# Shaping a minibinder against prephenate dehydratase

Our target was prephenate dehydratase from Pseudomonadota, possibly a single domain of it: MNVALMDGPKDQHSENITDSYDWVRKVHTLGPAGTNCEKAALKWAALKCKKAELALHESMERAAEQVAACGCSVLLSVVAYPQLHSIIYEHIAQLGLLDVFIMKTDDMVLASVSGQMPTLCQTHPAPEKLLPAQMQRIYAASNAHAAAEVMAGRGDGCITTLAAAEQHGLKVVQTFGQVPMGFTIHGPLKHARCRDIDFEASDHKRSIPQ

Our starting point was this 73-residue minibinder: SGRRAILRREVDEVERMLRELLRKNPGKISPEKEHFLRRFMQWLRENVDDPEITPDEMQDAINGYRAMLRDAS

Predicted starting complex, target first:
């Protein structure tokens, strides 16, 4: 074992550029536009990158494939993505974890046409547990679609974002607030930094050895 | 503070730059790139006063956006 831990000369022992994201040209993530993944990718790109643009994909798996094939882009994923562990191991030879952060996600609401508790709700499957267990439901392709379907007369309420409810003039029956969510950035291994786990000057947390 | 007032004026400036870029380059910027530039502009506007983003961090984001607009012109 090298004393790489002190190693890092200062903060940067070698000239590895894992602390700078100037090399990033694209941030790939799950679409469509308006979702929390797009918002998280915008935030990360705006604060960490100089010239990165976004690319939105129909699946996180497709996004990961693009990043694994490119040396100048990263994947933004969400810790709650059901198959994140599979994506990590499928690309373990090409991609490493570069960054992790927390962001509050969209305000979620139960909304209705009348402002009273609805009897048949549109919901995407992901937030459906926000509905009472006995509430009848219709499954929508997205939070925004759930609101649009209510406006088209299919159901009298929905689980959706506050923004979508307001956009459609639906009345908020209940708020659930913003859920803090973890997001991860994965990119080419040459930009990932080896971290020692036990050493660092003052007391510390640990990183995991490779 | 005074730093945030300056940052708001710079956000106004880059928004004007975006409008000018799009007006002067019809059809030269892909729909995907135009969408991204508009979303980034919206992000700057929504976050310029966010106390969890330091003034220096916001300045860096604005500078990066300005550079993107220059490169796209």

The site consisted of a target helix carrying Glu38, Leu42, Lys43, Ala46 and Leu47, the following loop around Lys51, and a strand with Glu53 and Leu54. Nothing here was measured: all structures and binding effects were computational predictions.

The binder's second helix supplied most of the starting interface. Its Phe36 lay against target Leu42, Glu53 and Leu54, its Phe40 against Ala46, and its Trp43 across Lys43, Ala46 and Leu47. Around these rings, binder Lys33 and Arg39 formed salt bridges with target Glu53 and Glu38, respectively, while binder His35 touched target Ala33 and hydrogen-bonded to Glu38. From the third helix, binder Ala61 met target Ala46, and binder Met68 and Asp71 met target Lys51.

We will follow a ranked series of variants, comparing each with the baseline, the best design up to that step.

## The second and third helices

Step 1 changed binder Ala67 to Tyr, and predicted binding worsened. On the third helix, the alanine had only grazed target Lys51. The tyrosine rested against that lysine, but the salt bridge from binder Asp71 to Lys51 disappeared. The ring may have cost a charge pair worth more than the packing it added.

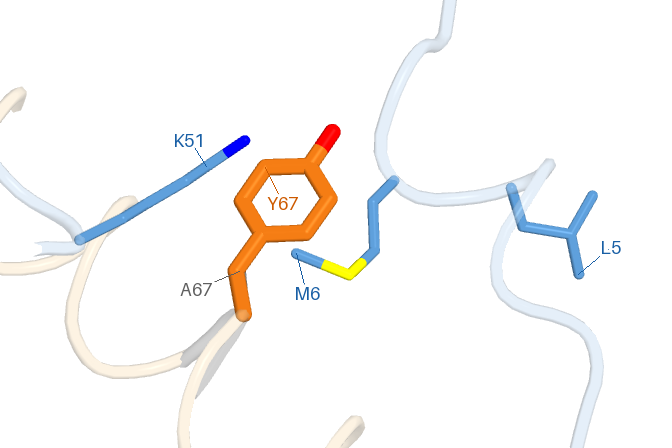
Binder Ala67 (gray) to Tyr (orange) is shown with target Leu5, Met6 and Lys51 (blue), the old binder laid onto the new pose. Each close-up shows one of several predicted models, with close polar atoms joined by dashes; the description keeps to bonds found in a majority of the models.

In step 2, binder Arg39 to Asp with Phe40 to Tyr was a large loss for predicted binding. The arginine had paired with target Glu38 and leaned on Leu42, and the phenylalanine had covered Ala46. The variant could not be placed reliably, so its contacts were unknown. An acid facing Glu38 could be repelled, and a hydroxyl could be costly to bury, but we could not separate these effects.

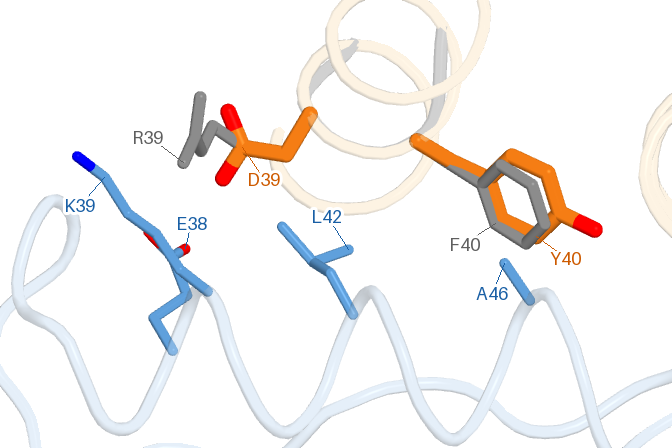
Arg39 to Asp and Phe40 to Tyr are overlaid on the earlier pose, beside target Glu38, Lys39, Leu42 and Ala46.

For step 3, Ala67 to Glu in the binder, the computed verdict was improved binding. Glutamate settled against target Lys51, and unlike tyrosine it left the Asp71 salt bridge intact. Binder Lys33 lost its packing against target Glu53, though their charge pairing remained. Extra negative charge near the lysine plausibly helped, even without a new salt bridge. Glu67 entered the baseline.

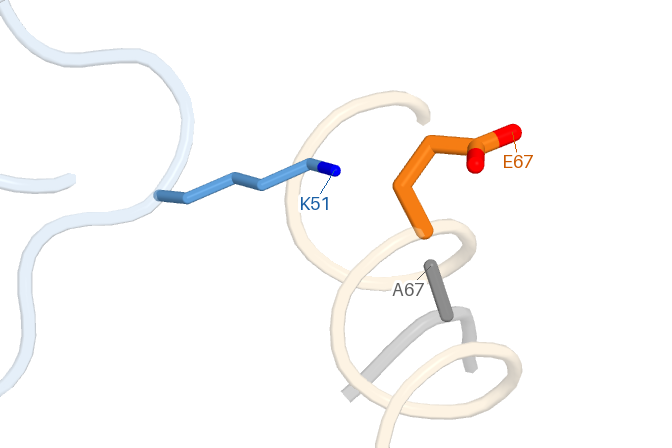
Ala67 to Glu is shown beside target Lys51.

In step 4, our calculations indicated that binder Lys33 to Leu with Ala61 to Glu strongly disfavored complex formation. Lys33 had bridged to target Glu53, and Ala61 had sat against target Ala46; afterwards there was no dependable pose. Leucine could not supply that bridge, and glutamate would put bulk and charge against a nonpolar surface. Either mutation might have been responsible.

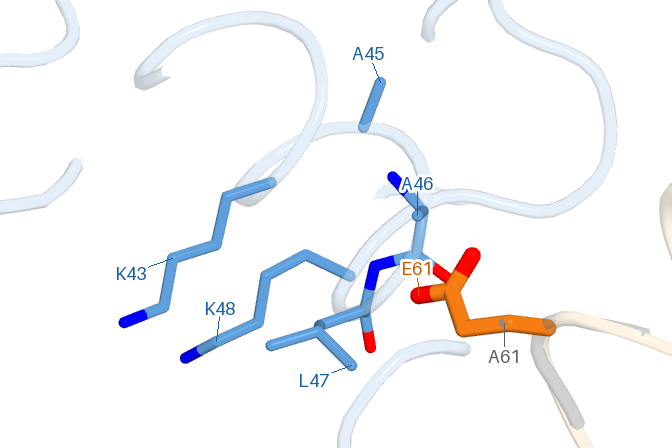
Ala61 to Glu is overlaid on the earlier pose, near target Lys43, Ala46 and Leu47.

## The binder's C-terminus

Step 5 substituted binder Ser73 to Ala, and the variant roughly matched the baseline in predicted binding. Neither residue made lasting contact with the target. Elsewhere, binder Phe36 regained a contact with target Leu42 that came and went between models, with no evident benefit. The serine stayed.

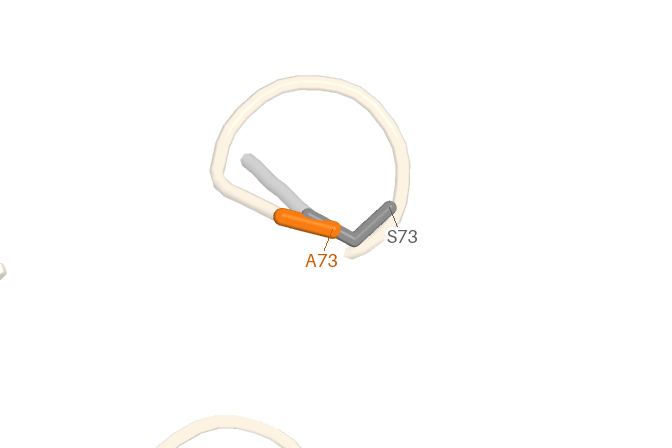
Ser73 to Ala is shown with no target residue close enough to draw.

## Around target Ala46 and Leu47

What binder Ala61 to Ile did to predicted binding in step 6 was reduce it sharply. Isoleucine kept the contact with target Ala46 and reached Leu47, as did binder Glu57. Meanwhile, binder Trp43 lost its hold on Leu47. The branched side chain probably crowded a spot suited to alanine and disturbed the tryptophan's fit. Notice that the new contacts came at the price of an existing one.

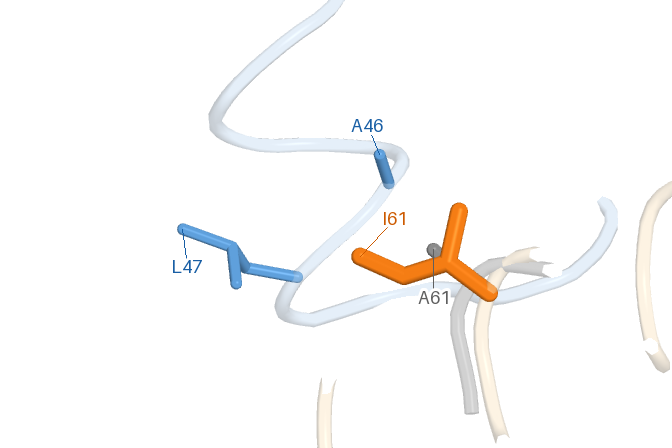
Ala61 to Ile is shown with target Ala46 and Leu47.

Step 7 concerned binder Ile53 to Trp, and modelled binding became far worse. From a binder loop, the isoleucine had nestled against target Leu47. With tryptophan, no trustworthy arrangement of the complex emerged. Both side chains were hydrophobic, so a mismatch of shape seemed the likelier explanation.

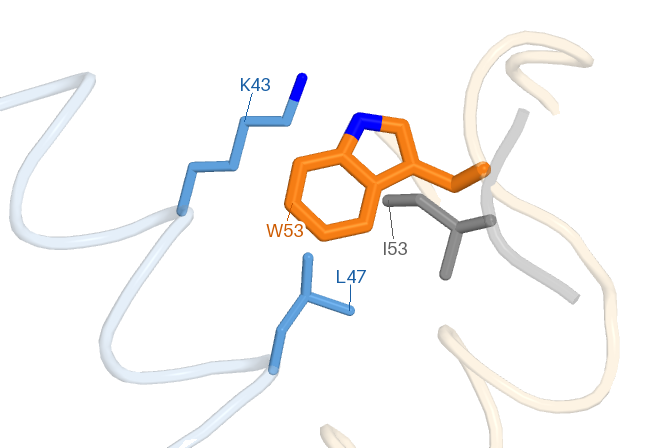
Ile53 to Trp is shown with target Lys43 and Leu47.

## The Lys51 loop and the target helix

In step 8, binder Met68 to Leu was a loss for predicted binding. Both side chains lay against target Lys51, so the contacts alone did not explain the difference. Perhaps a long, flexible, unbranched side chain followed this loop better than leucine could.

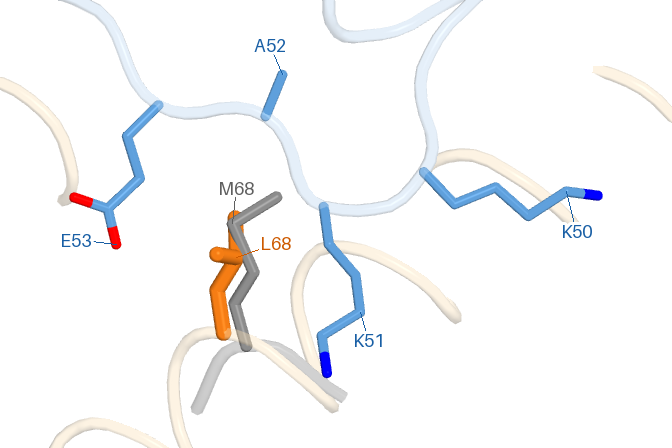
Met68 to Leu is shown with target Lys50, Lys51, Ala52 and Glu53.

For step 9, Arg39 to His with Glu57 to Leu in the binder, the computed verdict was much weaker binding. Arg39 had paired with target Glu38, whereas Glu57, on the third helix, had only brushed target Leu47. The variant's placement was too uncertain to read contacts from. Shorter, mostly neutral histidine would be a poor partner for Glu38, although the leucine could also have contributed.

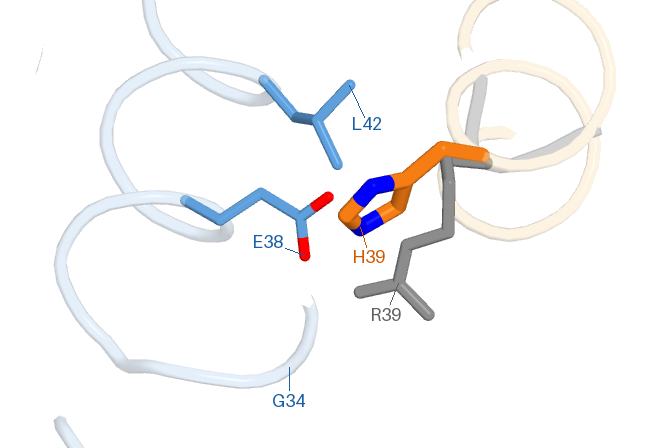
Arg39 to His is overlaid on the earlier pose, near target Gly34, Glu38 and Leu42.

In step 10, the calculations indicated that binder Asp71 to Tyr strongly disfavored the complex. Aspartate had formed a salt bridge from the third helix to target Lys51, and tyrosine found no stable partner on the target. This echoed step 1, where the same bridge vanished, and suggested that the charge pair mattered.

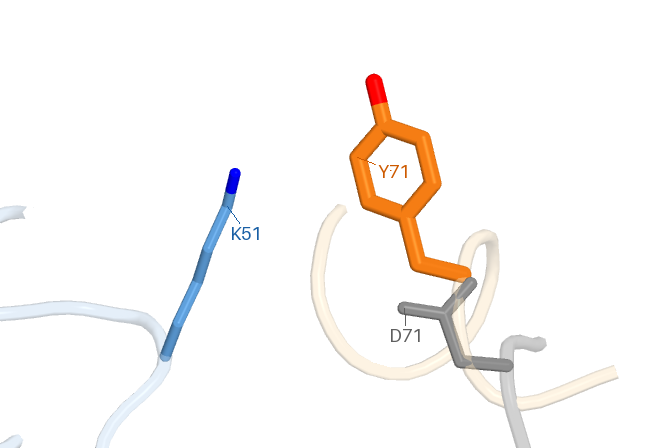
Asp71 to Tyr is shown with target Lys51.

Step 11 combined binder Glu32 to Leu with Ala61 to Trp, and predicted binding fell far below the baseline. Glu32, on the second helix, had scarcely reached target Leu54, while Ala61 had faced Ala46 directly. The models gave no convincing pose for the variant. Crowding at position 61 would fit the glutamate and isoleucine results, though only isoleucine had been tested alone.

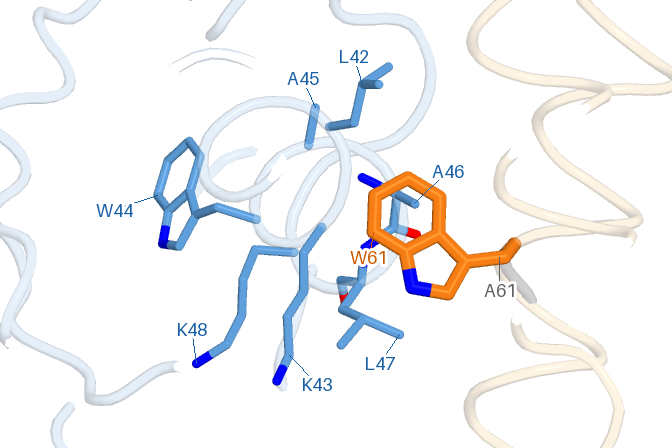
Ala61 to Trp is overlaid on the earlier pose, beside target residues Leu42 through Lys48.

What binder Ile53 to Leu did in step 12 was greatly reduce predicted binding. Leucine still touched target Leu47, so no lost contact accounted for the drop. The two residues had the same size and differed in branching. Together with the tryptophan result, this suggested that the binder's loop depended on isoleucine's particular shape.

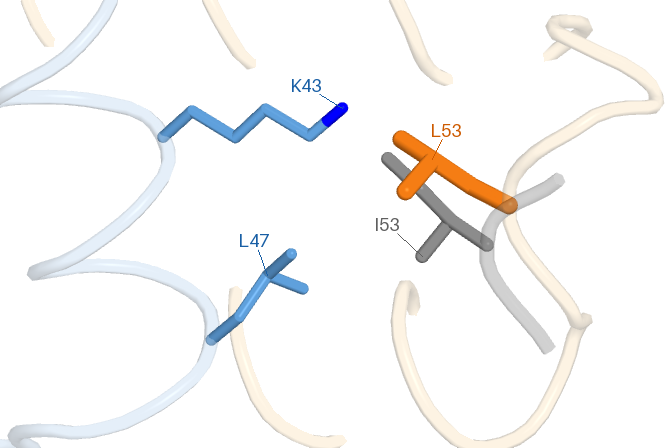
Ile53 to Leu is shown with target Lys43 and Leu47.

## Beyond the contact surface

Step 13 took binder Ser1 to Asn, and predicted binding held about level. Neither residue engaged the target persistently, as we might expect of a polar exchange at the chain's tip. The baseline kept its serine.

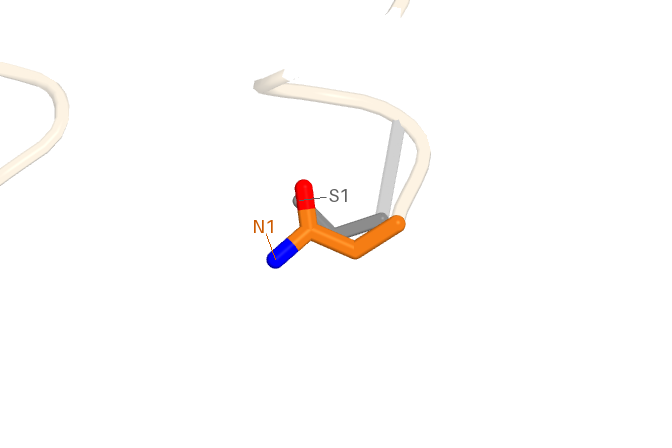
Ser1 to Asn is shown with no target residue near enough to include.

In step 14, binder Met41 to Ala with Ser73 to Ala was a gain for predicted binding. Neither position held a target contact before or after. Binder Phe36 again picked up target Leu42, but that had also happened with Ser73 to Ala alone, which was neutral. The comparison pointed to Met41 to Ala, by itself or in combination. The contacts offered no clear reason, although the second helix may have settled differently. Both mutations joined Glu67 in the baseline.

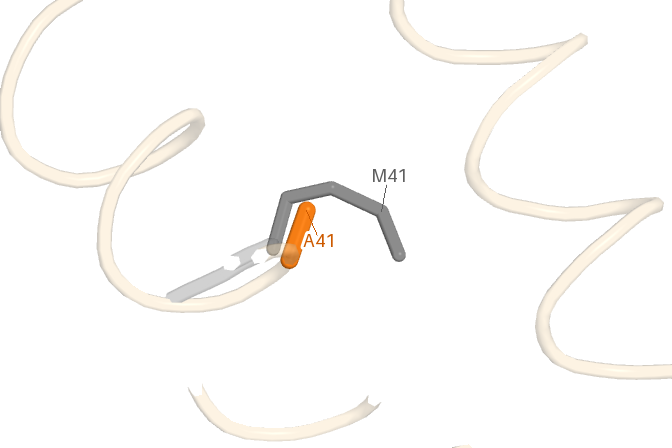
Met41 to Ala is shown with no target residue within drawing range.

## Opposite target Lys51 and Glu38

For step 15, Asp71 to Met in the binder, the predicted verdict was far poorer binding. The salt bridge to target Lys51 disappeared, and methionine made no sustained contact in its place. An aromatic and a flexible replacement had now fared alike, which implicated the negative charge that both lacked.

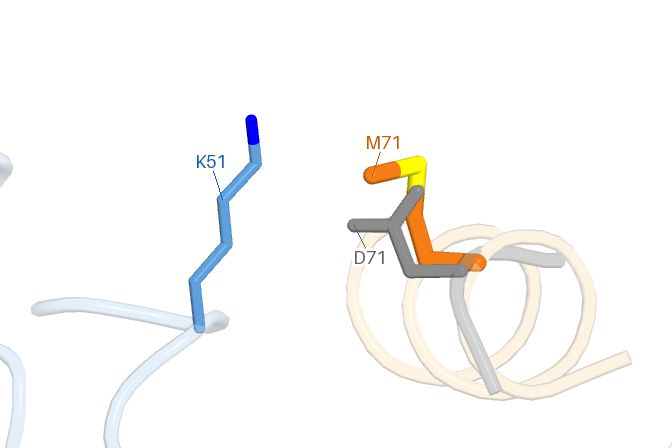
Asp71 to Met is shown with target Lys51.

In step 16, our calculations indicated that binder Met68 to Arg favored complex formation. Arginine preserved the packing against target Lys51 and added hydrogen bonds to the backbone of Ala45, Lys50 and Ala52. Where a helix ends in a loop, carbonyl oxygens are often free to accept such bonds. Arginine apparently offered the reach that leucine lacked, together with donors that methionine lacked. Arg68 was carried into the baseline.

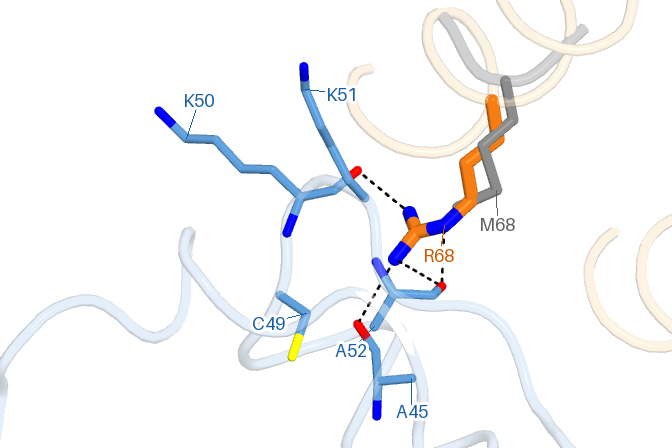
Met68 to Arg is shown with target Ala45, Cys49, Lys50, Lys51 and Ala52.

Step 17 substituted binder Arg39 to Lys, and the variant about matched the baseline in predicted binding. Arginine had bridged to target Glu38 and rested on Leu42, whereas lysine only skimmed both. Positive charge near Glu38 may therefore have been enough without a close bridge. That would also fit the aspartate and histidine variants, though each carried a second mutation. Arg39 was retained.

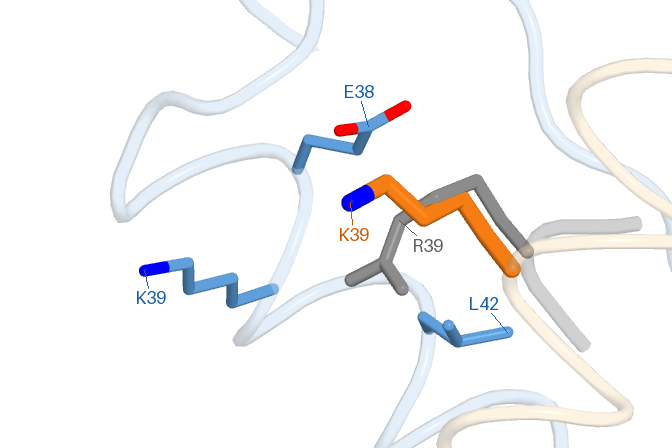
Arg39 to Lys is shown with target Glu38, Lys39 and Leu42.

## The interface as a whole

The best design overall carried Met41 to Ala, Ala67 to Glu, Met68 to Arg and Ser73 to Ala. Its predicted binding was far better than that of the start, and its interface was modelled with confidence.

Its sequence was: SGRRAILRREVDEVERMLRELLRKNPGKISPEKEHFLRRFAQWLRENVDDPEITPDEMQDAINGYRERLRDAA

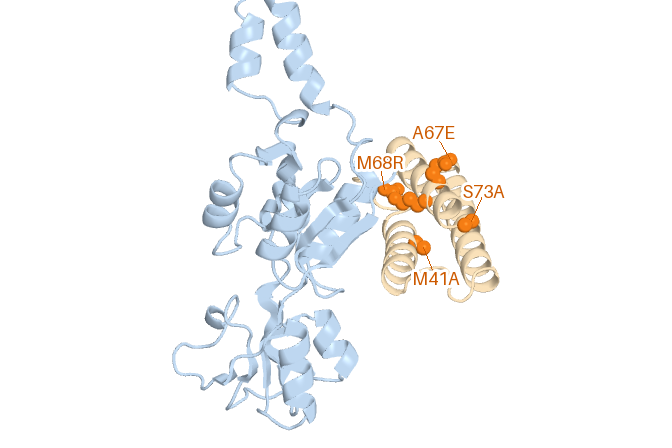
The final complex is shown with the target in pale blue, the binder in pale orange and the side chains that differ from the start as orange spheres.

So what did this target want from a binder? The predictions favored an aromatic face, with binder Phe36 on the target strand and Phe40 and Trp43 on the helix around Leu42 and Ala46, although none of these was mutated alone. Polar partners bordered that face: binder Lys33 for target Glu53, and binder His35 and a positive residue at 39, arginine or lysine, for target Glu38.

At the Lys51 loop, the predictions favored arginine at binder position 68, long enough to hydrogen-bond to the target backbone, and acids at 67 and 71. Neither acid appeared among the final model's main contacts, and both were tested before Arg68 arrived, so their role beside it was less certain. Near target Ala46 and Leu47, the preferred binder residues were a small alanine at 61 and isoleucine specifically at 53. Away from the target, alanine at 41 was favored in company with alanine at 73.

The changes to avoid in the binder, by these predictions, were added bulk at 61, a different hydrophobic shape at 53, tyrosine at 67, leucine at 68, an uncharged residue at 71 and, more tentatively, loss of the positive charge at 39.